# Edits to a minibinder against a putative ArsR family regulator

The target was a putative ArsR family transcriptional regulator from Mycobacteriales.

Target sequence: MPDIDGVSPDAPAAGAHFDDDNDHNHDQADDAGETGHVDIAEWSTRFDLLSDPHRLEILLLLHRHPGIIVGDIAAQVGRTETAVSQALRVLRHQGWVTSTRVGRSVSYRLDDETVHDLLHWIGAGHNPPS

Starting binder sequence: SKLKDAKERALIKSTFMKLFVLHVKQKRKIRRAKRRLKRKYARKAAEGGDAAELQRQYRRELRREKREIKADIDKDAQKVLAEAAAQ

Co-folded model of the target and the binder:
Amino acid sequence: MPDIDGVSPDAPAAGAHFDDDNDHNHDQADDAGETGHVDIAEWSTRFDLLSDPHRLEILLLLHRHPGIIVGDIAAQVGRTETAVSQALRVLRHQGWVTSTRVGRSVSYRLDDETVHDLLHWIGAGHNPPS
Amino acid sequence: SKLKDAKERALIKSTFMKLFVLHVKQKRKIRRAKRRLKRKYARKAAEGGDAAELQRQYRRELRREKREIKADIDKDAQKVLAEAAAQ
Repeated sequence: MPDIDGVSPDAPAAGAHFDDDNDHNHDQADDAGETGHVDIAEWSTRFDLLSDPHRLEILLLLHRHPGIIVGDIAAQVGRTETAVSQALRVLRHQGWVTSTRVGRSVSYRLDDETVHDLLHWIGAGHNPPS
Repeated sequence: SKLKDAKERALIKSTFMKLFVLHVKQKRKIRRAKRRLKRKYARKAAEGGDAAELQRQYRRELRREKREIKADIDKDAQKVLAEAAAQ
């Protein structure tokens, strides 16, 4: 005698899981921000720091040469290592660059996706001197 | 002079602000594309498709849409830069 309780239950819909991309770059970090937690007024204040032409030149150099050391930055921008180190300290305090010890030297790289992307457009659309 | 320097900083800042708006717009468009494609491929999976093949199709289509969004936003960014250079 068949059991009427033997009817297959409706299978719950299997939760489809689709990974965005095997590349683990900045796309995963952006998914953490759902809405306008980005504060344009706060970024306007930060753009005062980015708008210094000498600081901007250093940032564009870091964009092209990740891991460049302070001495090479100073040579390329024609400033003292002390001046370059002071500018980099400001940028590191903002969280836009990070430093890594390489032997007795310190190397720098960009470490902010937004700043990186903005610099990419500026570098691509601008013909740098030389 | 101080006036020339102030004008240069103001132009750079205005340019950054306009580019930042485009950056936010790009991220929003990519997020919308991800949500739409995840719904589309969840429906296809419920219809009995091969999961590994559907995952590959999802990734390929997402990469294509990201490229198209980036290309459109890059055109707008180039306009911002061209306008700044004309000043």

All structures and binding outcomes described here were computed predictions, untested by experiment.

## E8I

In the starting design, the first parent, binder E8 rested against target P53. Replacing it with isoleucine gave a large predicted loss. The variant could not be placed reliably on the target, which left the cause unclear.

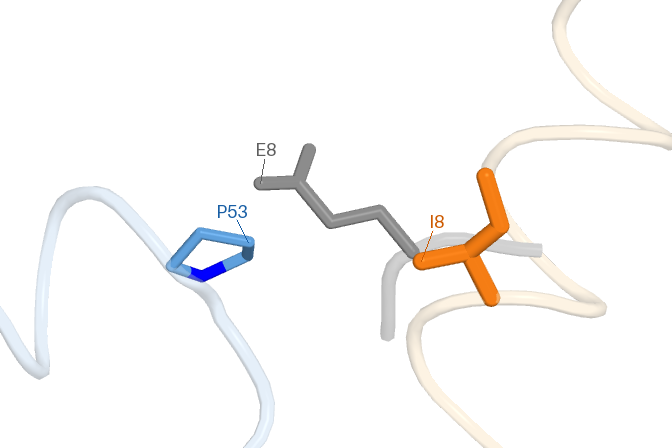
E8I beside target P53, with the old side chain gray, the new one orange and target residues blue. Throughout, dashed lines are the polar contacts of just the one model drawn; the description keeps to bonds found in a majority of the models.

## H23L

Binder H23, on the first helix, lay against target T114, D117 and W121. Leucine was predicted to strengthen binding, and this variant became the parent. L23 kept the same neighbors, so a nonpolar side chain probably suited the tryptophan better. Elsewhere, binder K34 and R63 gained salt bridges to target D27 and D21, respectively.

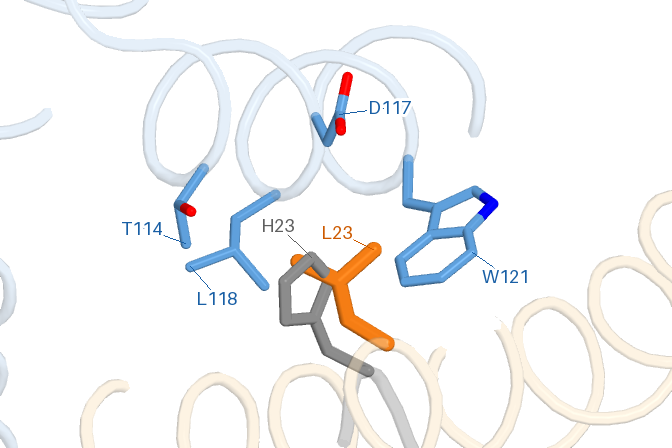
H23L among target T114, D117, L118 and W121.

## D74M

Binder D74, on the second helix, hydrogen-bonded to target W121. With methionine, computed binding went down sharply. M74 touched the ring without that bond, and binder L81 lost contact with it, suggesting that the aspartate had held the indole in position.

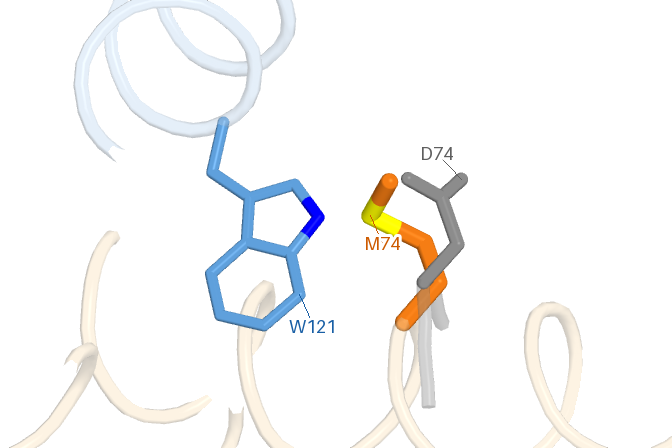
D74M beside target W121.

## I12T, F16Q, K66H and D74S

Binder I12 and F16 covered a target patch including F47, L50, L56 and L118. Binder D74 bonded to target W121, while K66 was peripheral. Predicted affinity was far lower, and no dependable complex emerged. Polar replacements plausibly fit the hydrophobic patch poorly, though no edit was isolated.

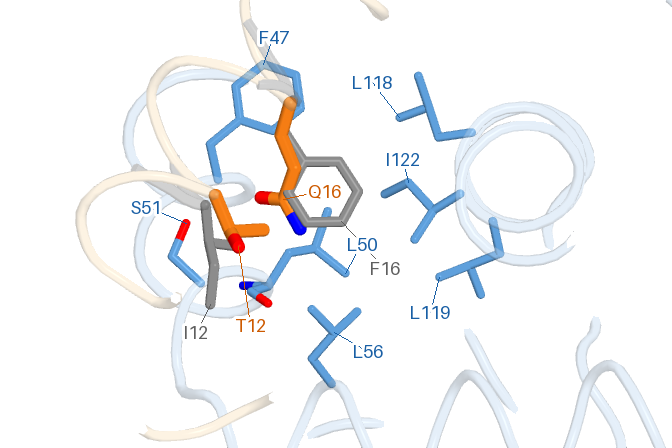
F16Q and I12T overlaid on the parent's pose, near target F47, L50, L56 and L118.

## R9E, I12K, L19F and Y58T

Binder R9 formed a salt bridge with target D52, while I12, L19 and Y58 met target L56, W121 and F18, respectively. The set was expected to hurt greatly and yielded no trustworthy placement. Repulsion from target D52 or a lysine among nonpolar groups may have contributed.

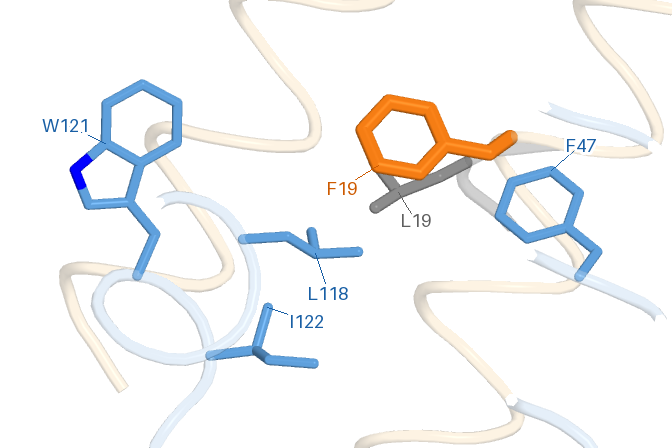
L19F near target F47, L118, W121 and I122.

## F16Y, Q55S, I73V and L81R

In the parent, F16 occupied the hydrophobic patch, Q55 engaged target F18 and D19, and I73 and L81 flanked target W121. A large predicted loss followed. Binder Y16 and R81 hydrogen-bonded to the target backbone at L50 and W121, respectively, but S55 only grazed target F18, and binder K34 lost two salt bridges. The new bonds apparently could not offset the lost contacts.

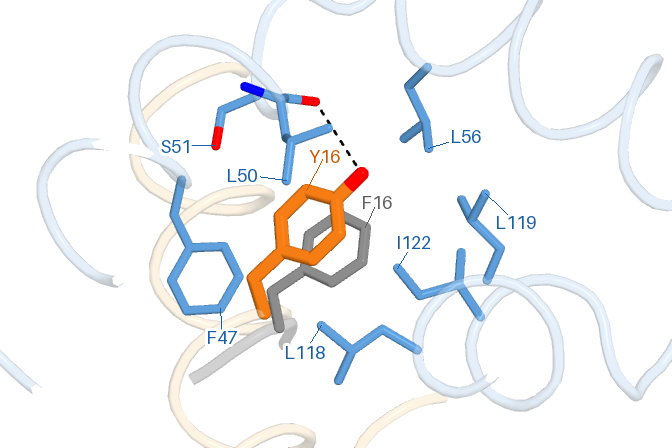
F16Y among target F47, L50, L56, L118 and I122.

## K13R, L23F, K34H and L54F

Binder K13 paired with target D48, and K34 with target D20, D27 and D30. Binder L23 and L54 touched target W121 and F18, respectively. Computed binding fell steeply, leaving the binder's position uncertain. Disturbed charge pairing and crowding by the new rings were both possible causes.

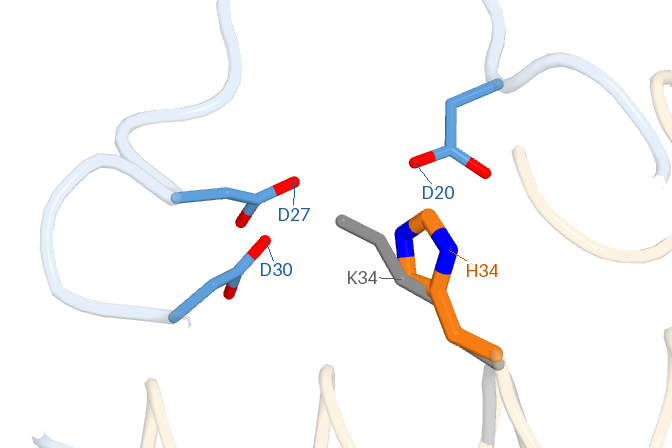
K34H overlaid on the parent's pose, near target D20, D27 and D30.

## R9K, L23S, Q55W and R63N

Binder R9 and R63 formed salt bridges with target D52 and D21, while L23 met target W121 and Q55 bonded to the backbone of target D19. The edits were predicted to weaken binding greatly. The binder shifted, and although W55 reached target V7 and F18, both bridges and the backbone bond vanished. Binder S23 retained only target W121. These losses probably acted together.

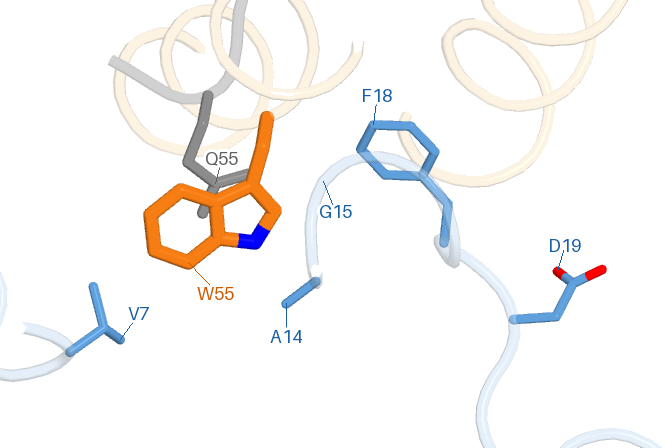
Q55W near target V7, F18 and D19.

## A42G

Binder A42 lightly brushed target A16 and F18. Glycine left predicted affinity essentially unchanged and was not carried forward. G42 still skimmed target F18, and binder I12 lost contact with target P53. The methyl group seemed to contribute little.

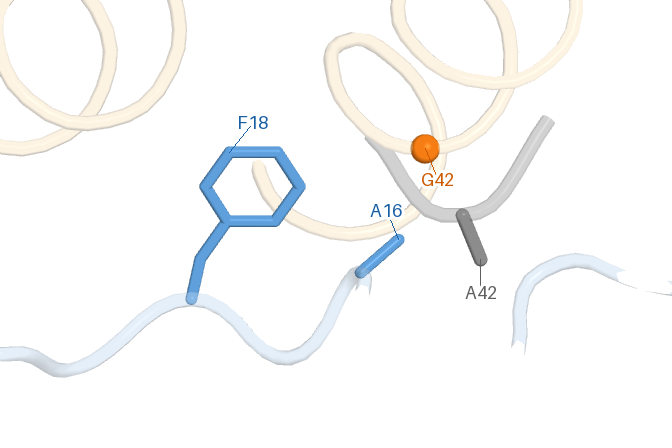
A42G beside target A16 and F18.

## L81Y

Binder L81 sat against target W121 and I122. Tyrosine brought a large predicted loss. It touched target I122 and H126 but left W121, suggesting that the longer ring fit less well beside the tryptophan.

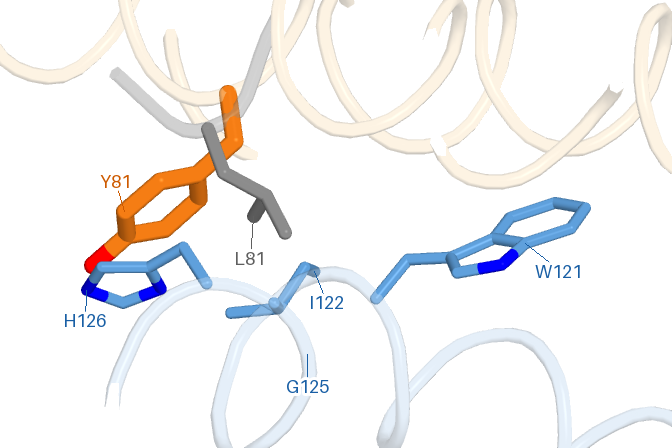
L81Y near target W121, I122, G125 and H126.

## K13I, R31Y, L62Y and K66F

Binder K13 lay across target F47 and paired with D48, whereas the other three residues made only glancing contacts with an acidic target stretch. Predicted affinity was much lower, with no reliable binding arrangement. Removing three positive charges near acidic residues was a plausible cause.

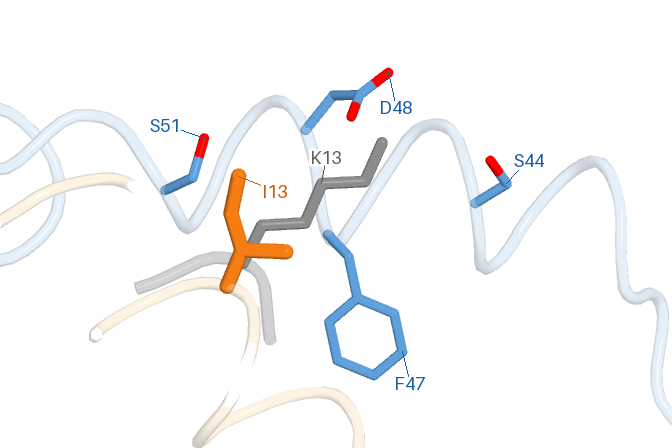
K13I near target S44, F47, D48 and S51.

## R9V, F20V, I73V and D74L

Binder R9 paired with target D52, F20 nestled against target W43 and F47, and I73 and D74 contacted target W121. Computed binding dropped far below the parent's, and the complex was poorly defined. The loss of a salt bridge, an aromatic ring or a hydrogen bond could each have mattered.

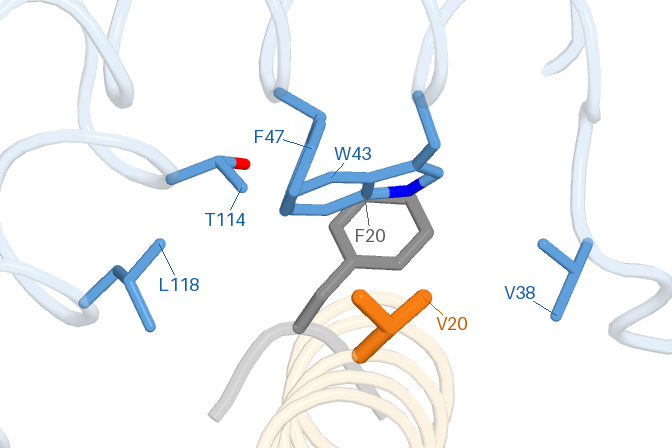
F20V among target V38, W43, F47, T114 and L118.

## F16L, L23H, D74P and A77V

Binder F16 covered target F47 and nearby leucines, while L23, D74 and A77 surrounded target W121. This combination was expected to hurt severely and gave no credible placement. It reversed the earlier leucine edit, and proline may also have distorted the second helix.

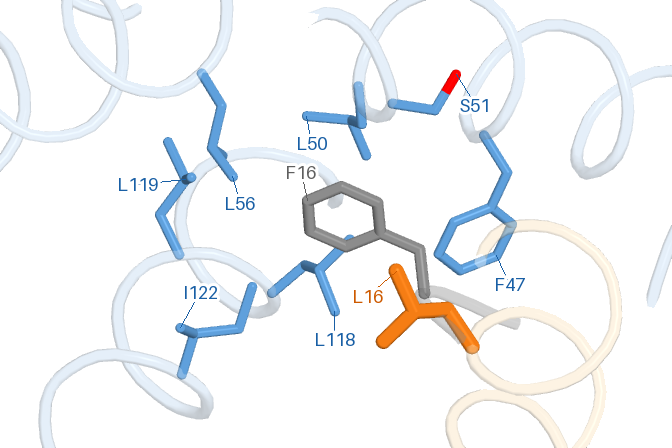
F16L among target F47, L50, L56, L118 and I122.

## R9Y, Q55V, D74V and A77F

Binder R9, Q55 and D74 made polar contacts with target D52, D19 and W121, respectively, and A77 abutted that tryptophan. The predicted loss was large, and contacts could not be assigned with confidence. Missing polar partners or excess bulk at binder position 77 might have been responsible.

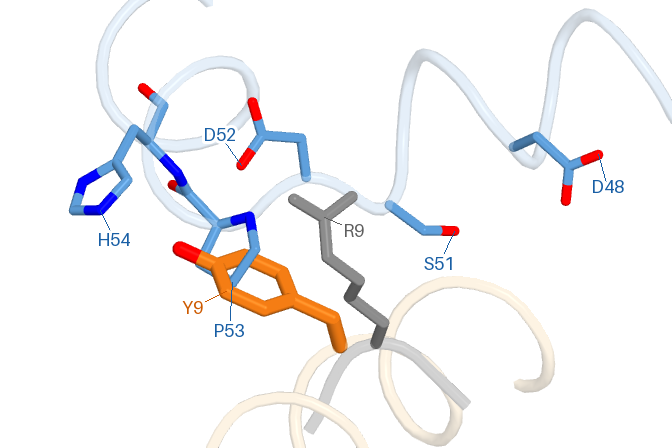
R9Y overlaid on the parent's pose, near target S51, D52 and P53.

## K34H, R59L, R63N and A77G

Binder K34 and R63 formed salt bridges with the target's acidic stretch, R59 skirted it, and A77 touched target W121. Computed binding went down markedly. In a shifted complex, binder H34 bonded to the backbone of target D19, L59 and N63 made no lasting contact, and G77 scarcely reached the tryptophan. Reduced positive charge probably loosened the hold on the acidic stretch.

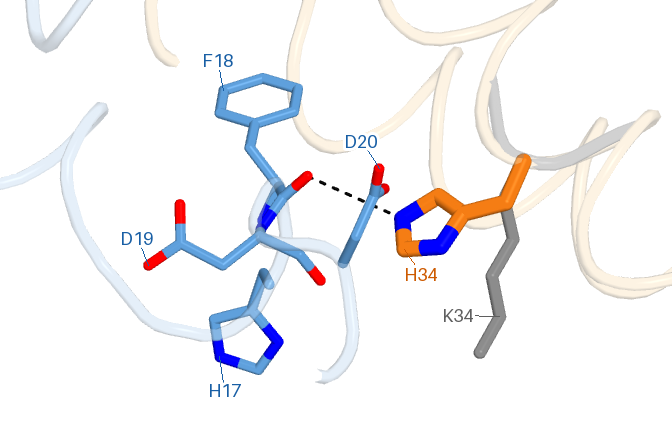
K34H near target H17, F18, D19 and D20, with the parent overlaid on the variant's pose.

## F20I

Binder F20 contacted target V38, W43, F47 and T114. Isoleucine alone was predicted to weaken binding drastically, and no reliable complex was obtained. A smaller, branched side chain presumably could not fill this aromatic site, consistent with the variant containing F20V.

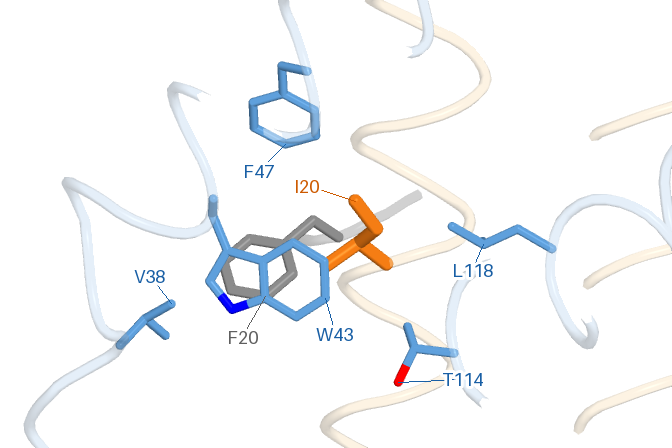
F20I among target V38, W43, F47, T114 and L118.

## F16I, L19F, R31Q and L81F

Binder F16, L19 and L81 all touched target I122, the two leucines also met target W121, and R31 grazed target E34. Predicted affinity was far lower, and the binder's placement was unresolved. The three central positions stayed hydrophobic, hinting that shape mattered too, although R31Q could not be excluded.

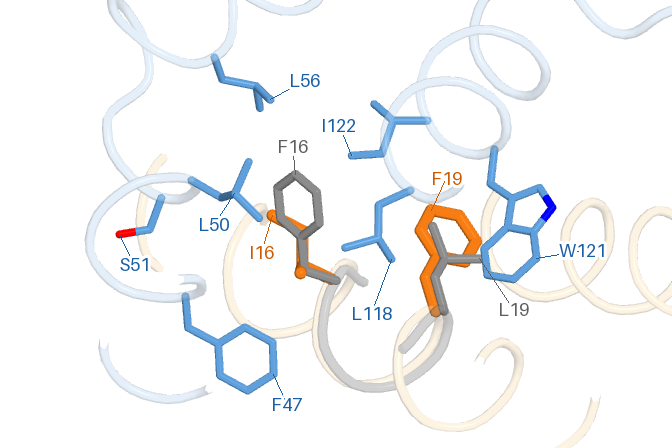
F16I and L19F near target F47, L118, W121 and I122.

## E8L, M17E, A42K and A51Q

Binder E8 touched target P53, M17 touched target F47, A42 brushed target A16 and F18, and A51 had no consistent partner. The edits gave a predicted gain and were carried forward.

Binder L8 and E17 kept their predecessors' partners. Binder K42 and Q51 both rested on target F18, and Q51 hydrogen-bonded to the backbone of target H17. Binder R31 and R59 gained salt bridges to target E34 and D21, respectively. A fuller grip on the target's N-terminal region was a likely reason, but no single edit could be credited. The contacts did not explain why leucine was tolerated at binder position 8 here when isoleucine alone was not.

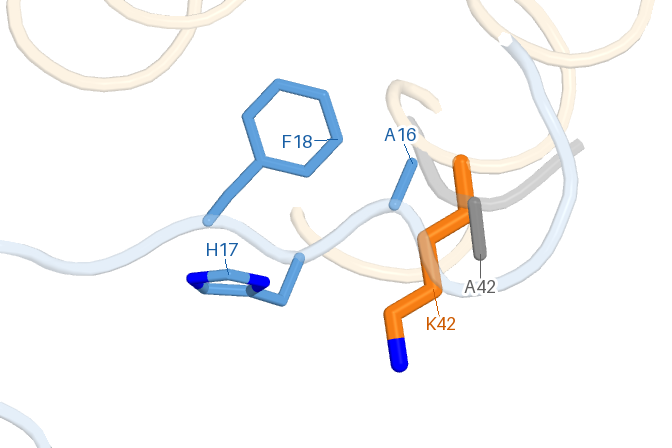
A42K beside target A16, H17 and F18.

## The final design

The best design combined H23L with E8L, M17E, A42K and A51Q. Its predicted affinity was far higher than the starting design's, and its interface was modelled with confidence.

Final binder sequence: SKLKDAKLRALIKSTFEKLFVLLVKQKRKIRRAKRRLKRKYKRKAAEGGDQAELQRQYRRELRREKREIKADIDKDAQKVLAEAAAQ

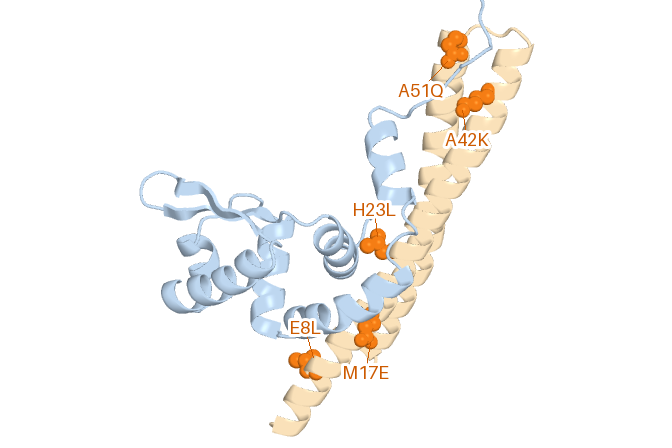
The final complex, with the target pale blue, the binder pale orange and side chains that differ from the start as orange spheres.

## What the predictions favored

The predictions favored a closely fitted hydrophobic center, with binder F16 and F20 on either side of target F47 and binder I12 against target L56. Around target W121, they favored leucines at binder positions 19, 23 and 81, a small A77 and a hydrogen bond from D74. Single edits supported the choices at positions 20, 23, 74 and 81, while the others rested on combined edits.

Beyond this center, the preferred designs kept binder R9 and K13 opposite target D52 and D48, and basic residues such as binder R31, K34 and R59 along the acidic stretch. The best also surrounded target F18 with binder K42, Q51, L54, Q55 and Y58, the glutamines bonding to nearby target backbone.

The predictions argued against shrinking binder F20, replacing D74 with a nonpolar residue, or placing tyrosine at position 81 or isoleucine at position 8. Less directly, they disfavored replacing binder F16 or removing positive charge opposite the target's aspartates.